# Fitting a minibinder to the strand edge of a Bacteroidota exonuclease domain

The binder covers an exposed β-strand of its target, an exonuclease domain-containing protein from Bacteroidota, along with a neighboring loop and helices. This surface is acidic at one end and more nonpolar at the other. All structures and outcomes here are computed: effects on binding are predicted from modelled interfaces, and none is measured.

Target sequence: MMYTIIDVETTGKSGKITEISIFKYDGKNIIDEFTSLVNPEAYIPEYITHLTGINSSMVANAPTFTQIAHSILEITQGCVFVAHSVNFDYNVIRNEFKNIGIKFNRKKLCTVKLSRKLLPGHESYSLGRICNDLNIEISARHRARGDAEATVILFHKLLHTKNAEIAFNIALNKTVIKNQLRLDF

Starting binder, 69 residues: EEARERVDAILIGDNPAVLRMELAVPDPDGYREVVANVYDRNGRLVIHREKRVPADAEPDDIQAILIRR

Predicted starting complex, target first:
């Protein structure tokens, strides 16, 4: 099973990517990494710069999403899309592809949901708190890469947890359980 | 210790950039690790790629593999 662990930084409400980091993981090793600053072609509010460390001058000469779209398609092809709170990163990326006329569809796994199931008993499952509880260091520089790399380490621990196979199969095949309980009258 | 090969190139386009590739010594399975970094005109790192490639790949082919597909 091939996975891509992904994290993005954005312009906030306008939902444009300013940084993306992708690690391809084969269940044992990281075998590919793509990390890029992105010119969002949009305003970056000051509070976003404060939160992410990314300002307009940093991305002014970075590639646009159109210019890196093929690289993202290639590295994620045939891979399960993995992120911490996966719907955020997935929807941001899917919307960027929609804006350039490309459909983006991948199977997803959420490390928040998997952590709740496989590592019960933590007070918080935010990336910072769960990583702190597990002694996983998160780099403060290049926030998307630091977060994505920490998420790889977390995902490796989840994959090697007792009952991981059952939890992963349920997460990837949610409709199977619903169909088993359907009754006709 | 191992001599690492370094290849620099100028990427032409709307925003000219510098590509720097560092190629590890080929390993026994016929592949080598490559780190590719792209810097903008102000020297800011804008793309970082790491991947194993065929050890006999030419620099232009490595560039195509790592930066575009």
């Amino acid at each position: 099973m091939m996975y891509t662990i992904i994290d993005v930084e954005t312009t906030g409400k306008s939902g444009k990517i300013t940084e993306i980091s992708i690690f391809k993981y084969d269940g044992k090793n990281i075998i590919d990494e793509f990390t890029s600053l992105v010119n969002p072609e949009a305003y970056i509010p000051e509070y976003i710069t404060h939160l992410t460390g990314i300002n307009s001058s940093m991305v002014a000469n970075a590639p646009t999403f159109t210019q890196i779209a093929h690289s993202i398609l290639e590295i994620t092809q045939g891979c399960v899309f993995v992120a911490h709170s996966v719907n955020f990163d997935y929807n941001v990326i899917r919307n960027e592809f929609k804006n350039i006329g490309i459909k983006f569809n991948r199977k997803k796994l959420c490390t928040v949901k998997l952590s709740r199931k496989l590592l019960p008993g933590h007070e918080s499952y935010s990336l910072g708190r769960i990583c702190n509880d597990l002694n996983i260091e998160i780099s403060a520089r290049h926030r998307a890469r630091g977060d994505a790399e920490a998420t790889v380490i977390l995902f490796h621990k989840l994959l090697h947890t007792k009952n991981a196979e059952i939890a992963f199969n349920i997460a990837l095949n949610k409709t199977v359980i619903k169909n088993q309980l359907r009754l006709d009258f | 210790e191992e001599a690492r090969e370094r290849v620099d190139a100028i990427l032409i386009g709307d925003n000219p950039a510098v590509l720097r590739m560092e190629l590890a010594v080929p390993d026994p399975d016929g592949y080598r690790e490559v780190v590719a970094n792209v810097y903008d005109r102000n020297g800011r790192l804008v793309i970082h790629r790491e991947k194993r490639v065929p050890a006999d790949a030419e620099p232009d082919d490595i560039q195509a593999i790592l930066i575009r597909r």

The binder's fourth strand pairs with the target's strand, with V46, H48 and E50 making backbone hydrogen bonds to target L37, T35 and E33, respectively. At the acidic end, binder R49 forms salt bridges with target D32 and E74, and binder K51 with D32. Toward the other end, binder V46 rests on target A62 and P63, I47 on F34 and P63, and R44 on L37 and M58. Binder N15 and D40 lie against target N61.

Each mutant is made from the working design, the best so far, and compared with it.

## 1. Mutant R49K

Set the R49K mutant against the working design, and it is predicted to bind much more weakly. Besides its salt bridges, the strand residue R49 lies on target F34 and hydrogen-bonds to the backbone of target E33. With lysine, no reliable pose emerges. The charge survives, so what is missing may be arginine's reach and broad, flat guanidinium group.

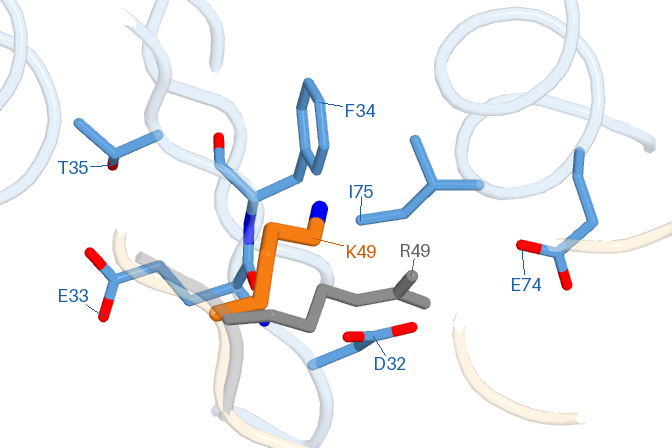
R49K overlaid on the earlier pose near target D32, F34 and E74, with the old side chain gray, the new one orange and target residues blue. Only one of the repeated predictions is pictured each time, with dashes for its possible hydrogen bonds; the text goes by what most predictions agree on, which may be fewer bonds.

## 2. Mutant E50D

After E50D, predicted binding deteriorates sharply. Binder E50 pairs with target E33 through the backbone, although their negative charges sit close together. The aspartate mutant cannot be placed with confidence. Aspartate keeps the charge and is less comfortable in β-strands, so it may unsettle the pairing.

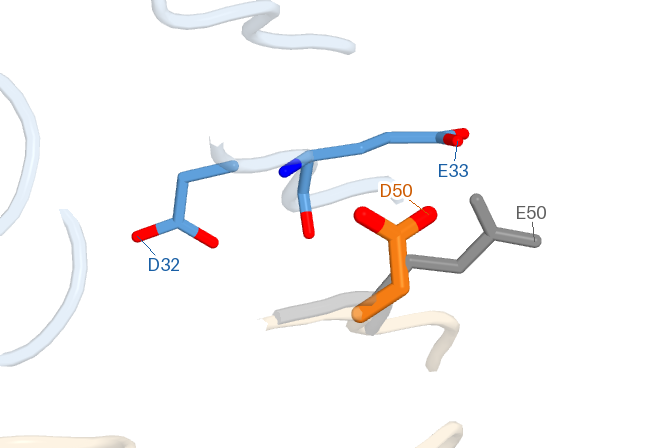
E50D overlaid on the earlier pose, beside target D32 and E33.

## 3. Mutant R41H

For R41H, the computed verdict on binding is strongly unfavorable. R41 sits in a binder loop and only grazes target N61, yet histidine leaves the binding mode uncertain. So faint a contact does not explain so large an effect.

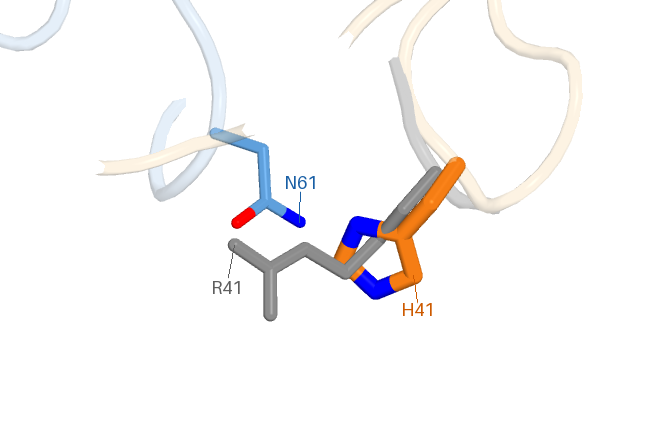
R41H beside target N61.

## 4. Mutant R49E

The thing to know about R49E is that it greatly weakens the predicted interaction. It puts a negative charge where arginine bridges target D32 and E74, and the model finds no convincing complex. Repulsion is plausible, but lysine also fares badly, so losing arginine's shape may matter too.

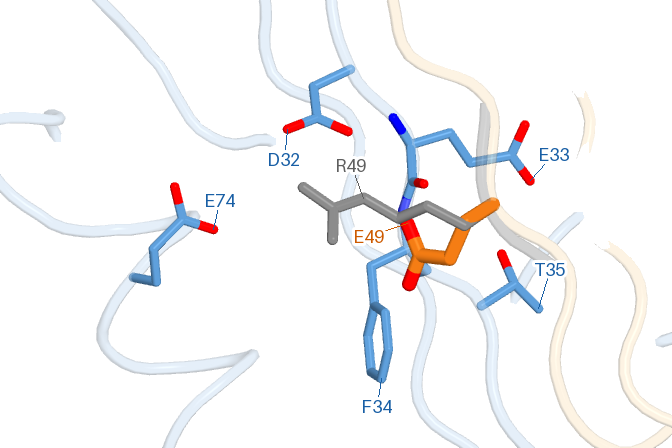
R49E overlaid on the earlier pose, near target D32, F34 and E74.

## 5. Mutant H48N

With H48N, the binder is expected to lose much of its affinity. H48, midway along the pairing strand, bonds to the backbone of target T35 and rests its ring on target E33. Asparagine yields no dependable pose, perhaps because it offers less packing surface and favors strands less.

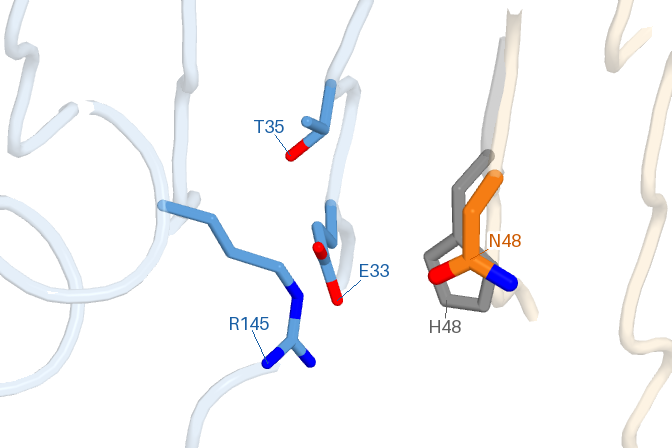
H48N overlaid on the earlier pose, near target E33, T35 and R145.

## 6. Mutant R69E

Next to the working design, R69E is predicted to bind far more weakly. R69, the binder's last residue, has no persistent target contact, so the contacts cannot explain why the mutant lacks a settled pose. Longer-range repulsion between glutamate and the acidic patch is one possibility.

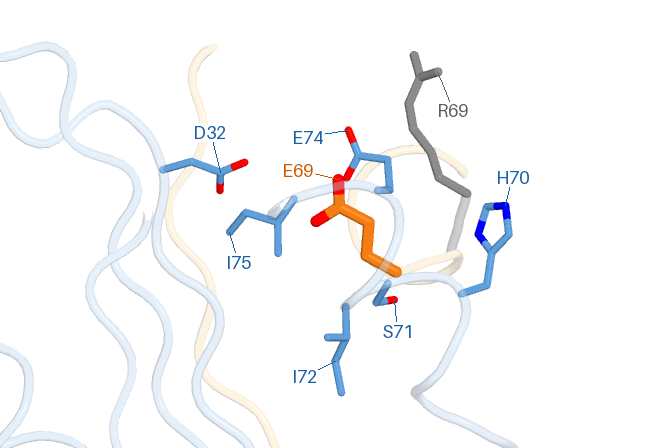
R69E overlaid on the earlier pose, near target D32, S71 and E74.

## 7. Mutant I65F

Following I65F, modelled binding improves greatly. In the binder's helix, I65 makes no lasting contact with the target, whereas phenylalanine reaches target E74 and packs against it. Even glutamate has a nonpolar stem on which a ring can rest. Binder I12 also comes to lie on target P63, suggesting a closer fit beyond the mutation itself. This mutant becomes the working design.

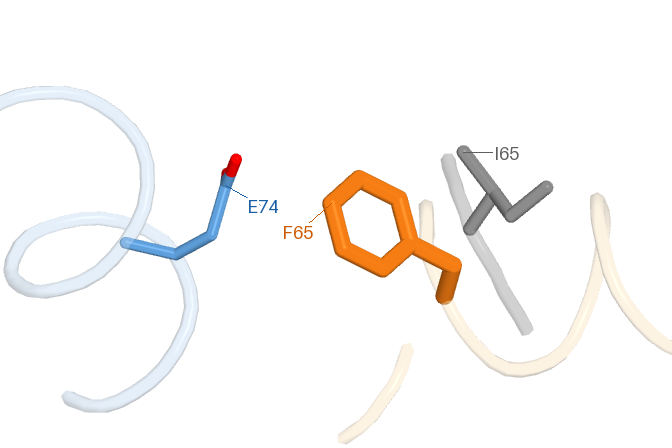
I65F beside target E74.

## 8. Mutant I12L

Turning to I12L, the predicted effect on binding is very unfavorable. I12, on the binder's first strand, packs against target P63, and leucine does not maintain any target contact. The two are isomers, but isoleucine branches closer to the backbone, which may be what positions it against the proline ring.

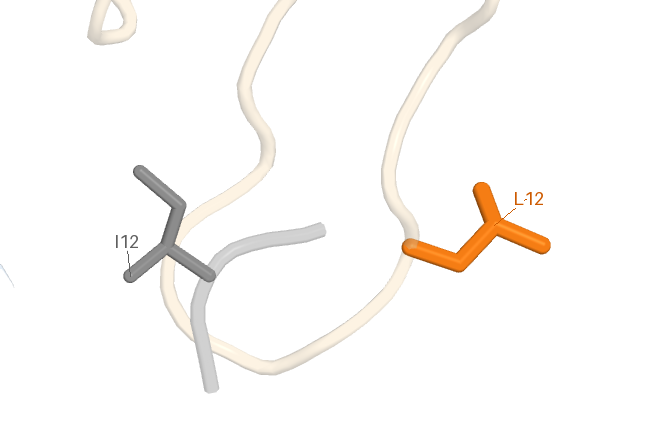
I12L, with the old binder overlaid on the new pose and no target residue near enough to draw.

## 9. Mutant H48N

H48N, now in the F65 background, greatly weakens the computed interaction. Histidine still rests on target E33 and pairs with T35, while asparagine again gives no trustworthy placement. The added helix contact apparently cannot compensate for this change in the strand.

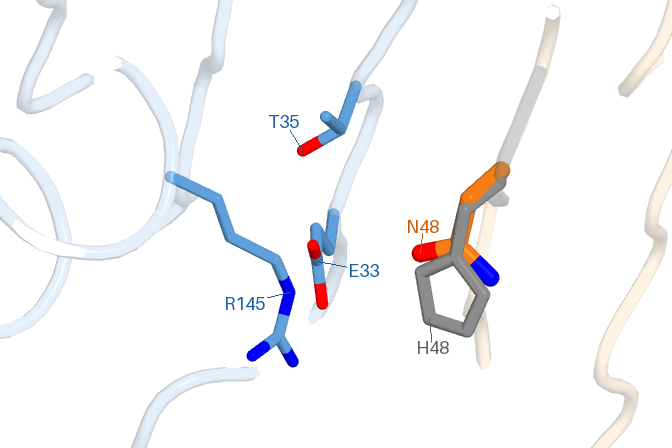
H48N overlaid on the earlier pose, with target E33, T35 and R145.

## 10. Mutant I12M

After I12M, the binder shows a large predicted loss in affinity. Isoleucine's contact with target P63 gives way to an unresolved binding mode. Methionine is hydrophobic but flexible and unbranched, so, taken with leucine, it suggests that shape matters here beyond nonpolar character.

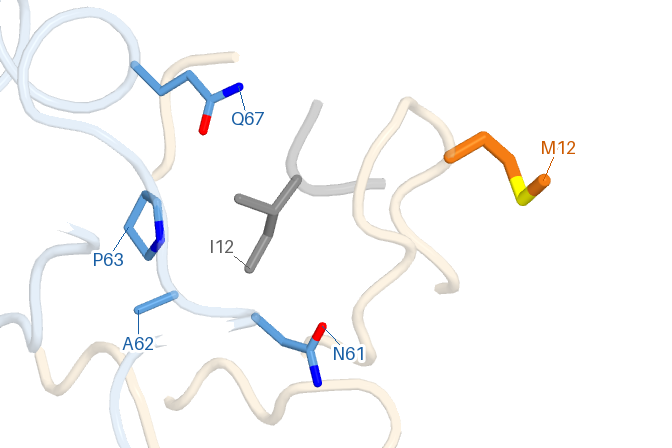
I12M overlaid on the earlier pose, near target N61, P63 and Q67.

## 11. Mutant E33I

Compare the binder mutation E33I with the working design, and the mutant is predicted to bind more tightly. This position, on the binder's third strand, has no regular target contact with either side chain. Elsewhere, binder H48 gains a hydrogen bond to the target's own E33, and binder R52 gains backbone pairing with target I31.

The effect is probably indirect: isoleucine favors strands and may steady the sheet, while removing a negative charge may suit the acidic target surface. E33I joins I65F in the working design.

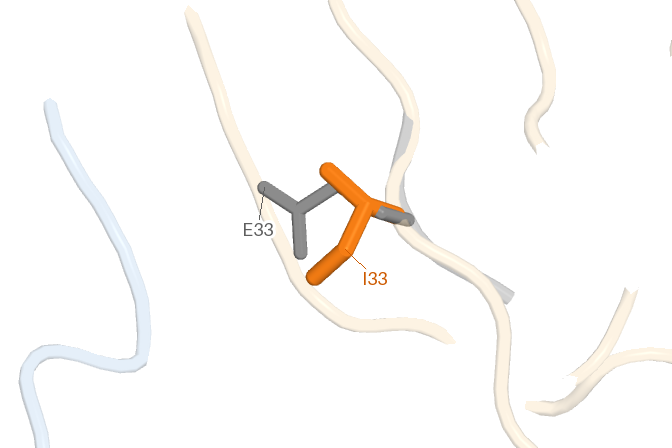
Binder E33I, with no target residue near enough to draw.

## 12. Mutant I12L

With I12L in this newer background, predicted binding deteriorates, though less severely than before. Leucine merely brushes target N61, P63 and Q67, where isoleucine packs on P63. Glancing contacts seem a poor substitute for a well-seated one.

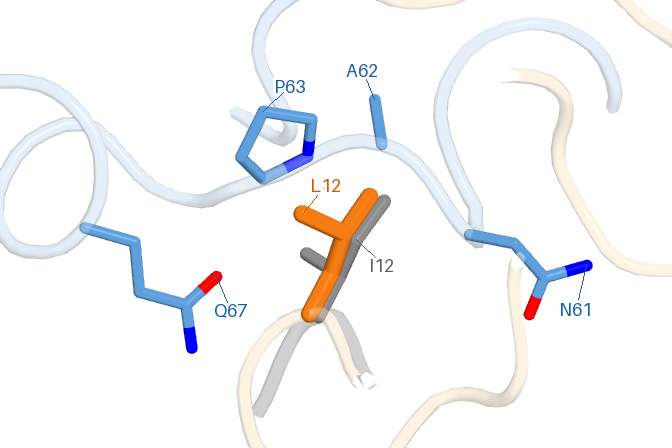
I12L near target N61, A62, P63 and Q67.

## 13. Mutant A24G

For A24G, the computed verdict is neutral, with binding about the same. Neither alanine nor glycine engages the target from this binder loop, which seems to tolerate losing a methyl group. The working design keeps A24.

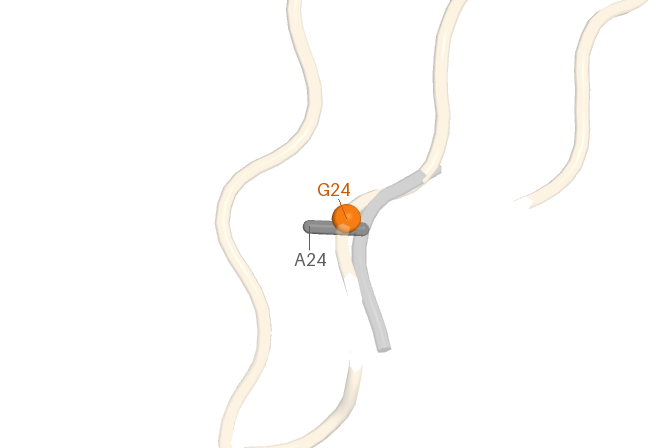
A24G, with no target residue near enough to draw.

## 14. Mutant I47H

What I47H does is weaken the predicted interaction substantially. I47, on the pairing strand, packs on target F34 and P63. Histidine keeps F34 and both touches and hydrogen-bonds to target S36, but it loses P63, and binder R52 no longer pairs with target I31. The new hydrogen bond apparently does not repay the lost nonpolar fit and backbone pairing.

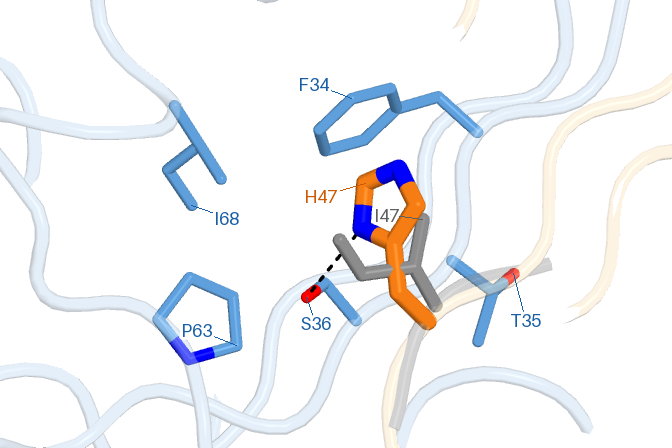
I47H near target F34, S36 and P63.

## 15. Mutant K51W

With K51W, expect a large drop in affinity relative to the working design. The strand residue K51 packs against target D32 and forms a salt bridge with it, despite the nearby positive charge of target K24. Tryptophan leaves the complex poorly defined. Lost charge and added bulk could each contribute, and this mutant cannot separate them.

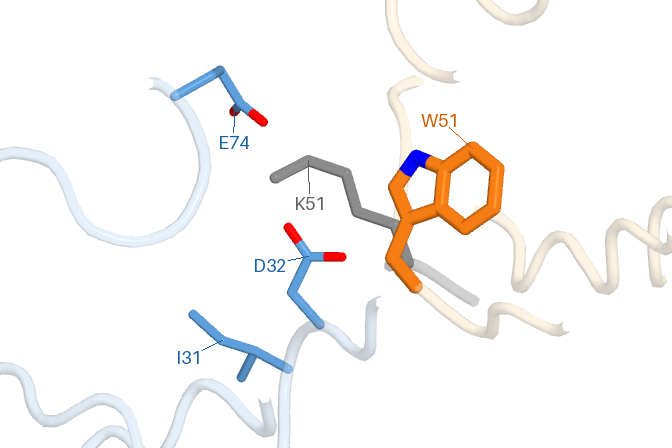
K51W overlaid on the earlier pose, near target I31, D32 and E74.

## 16. Mutant R49V

Against the working design, R49V is predicted to bind more weakly. Valine keeps the packing on target F34 but gives up the salt bridges to D32 and E74. Binder R52 also trades its pairing with target I31 for a backbone hydrogen bond to D32.

The loss is milder than with lysine or glutamate, possibly because valine suits a strand. Those mutants come from an earlier background, however, so the comparison is loose.

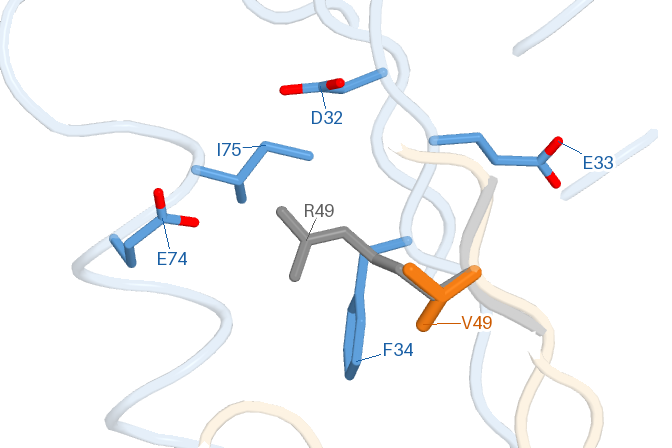
R49V near target D32, F34 and E74.

## 17. Mutant E50D

When E50D is made alongside I33 and F65, modelled binding deteriorates steeply. Glutamate still pairs with the backbone of target E33, and aspartate again produces no credible pose. The repeat supports the idea that this position needs a residue suited to a strand.

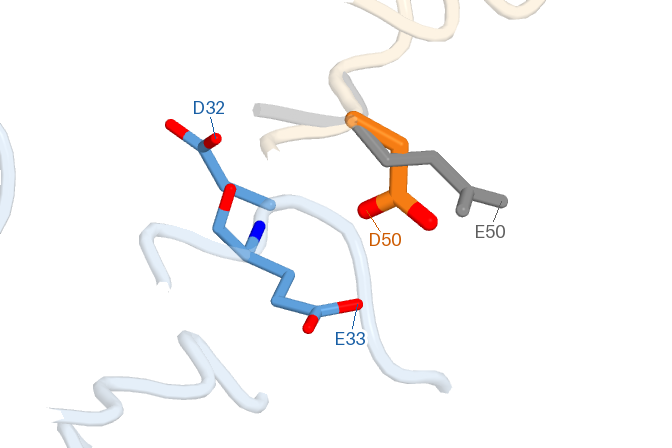
E50D overlaid on the earlier pose, with target D32 and E33.

## 18. Mutant R52D

As for R52D, the prediction for binding is strongly unfavorable. R52 extends the binder's strand pairing to target I31, and with aspartate the binder's position becomes uncertain. Although that contact uses the backbone, the side chain can still matter: aspartate may fray the strand and brings negative charge toward the acidic patch.

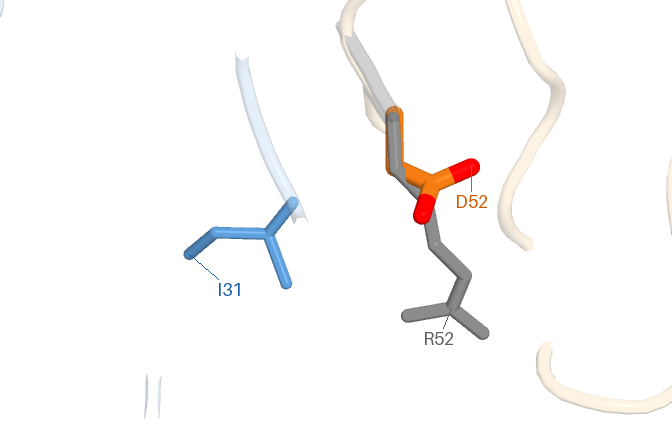
R52D overlaid on the earlier pose, beside target I31.

## What this target wants from a binder

The best design carries E33I and I65F. It is predicted to bind far better than the start, and its modelled interface is confident.

Final binder: EEARERVDAILIGDNPAVLRMELAVPDPDGYRIVVANVYDRNGRLVIHREKRVPADAEPDDIQAFLIRR

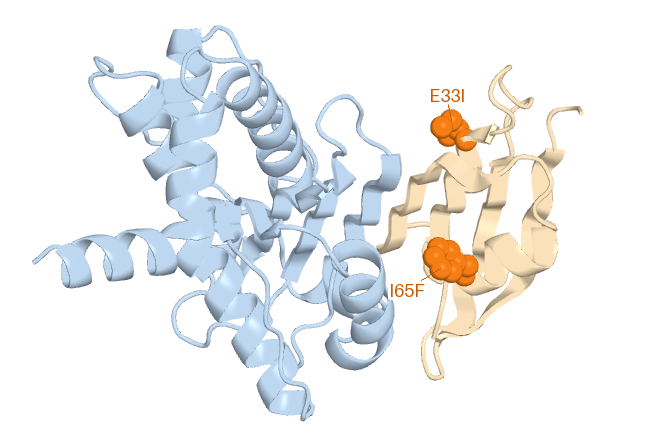
The final complex, with the target pale blue, the binder pale orange and side chains that differ from the start as orange spheres.

The predictions favor an unbroken strand pairing, with binder V46, H48, E50 and R52 running along target L37, T35, E33 and I31. Histidine is preferred to asparagine at 48, and glutamate to aspartate at 50. Isoleucine at binder position 33 seems to support this pairing indirectly.

At the acidic end, they favor arginine at 49 to span target D32 and E74, lysine at 51 beside D32, and phenylalanine at 65 against E74. At the nonpolar end, they favor isoleucine at 47 on target F34 and P63, and at 12 on P63. Binder R41, which hydrogen-bonds to target N61 in the final model, is worth keeping. D40, R44 and V46 also make contacts here, but their alternatives are untested.

The predictions argue against acidic replacements at binder positions 49, 52 and 69, histidine at 41 or 47, and tryptophan at 51. They also caution against trusting conservative swaps: R49K, E50D and I12L each preserve the chemical class, yet each lowers predicted affinity.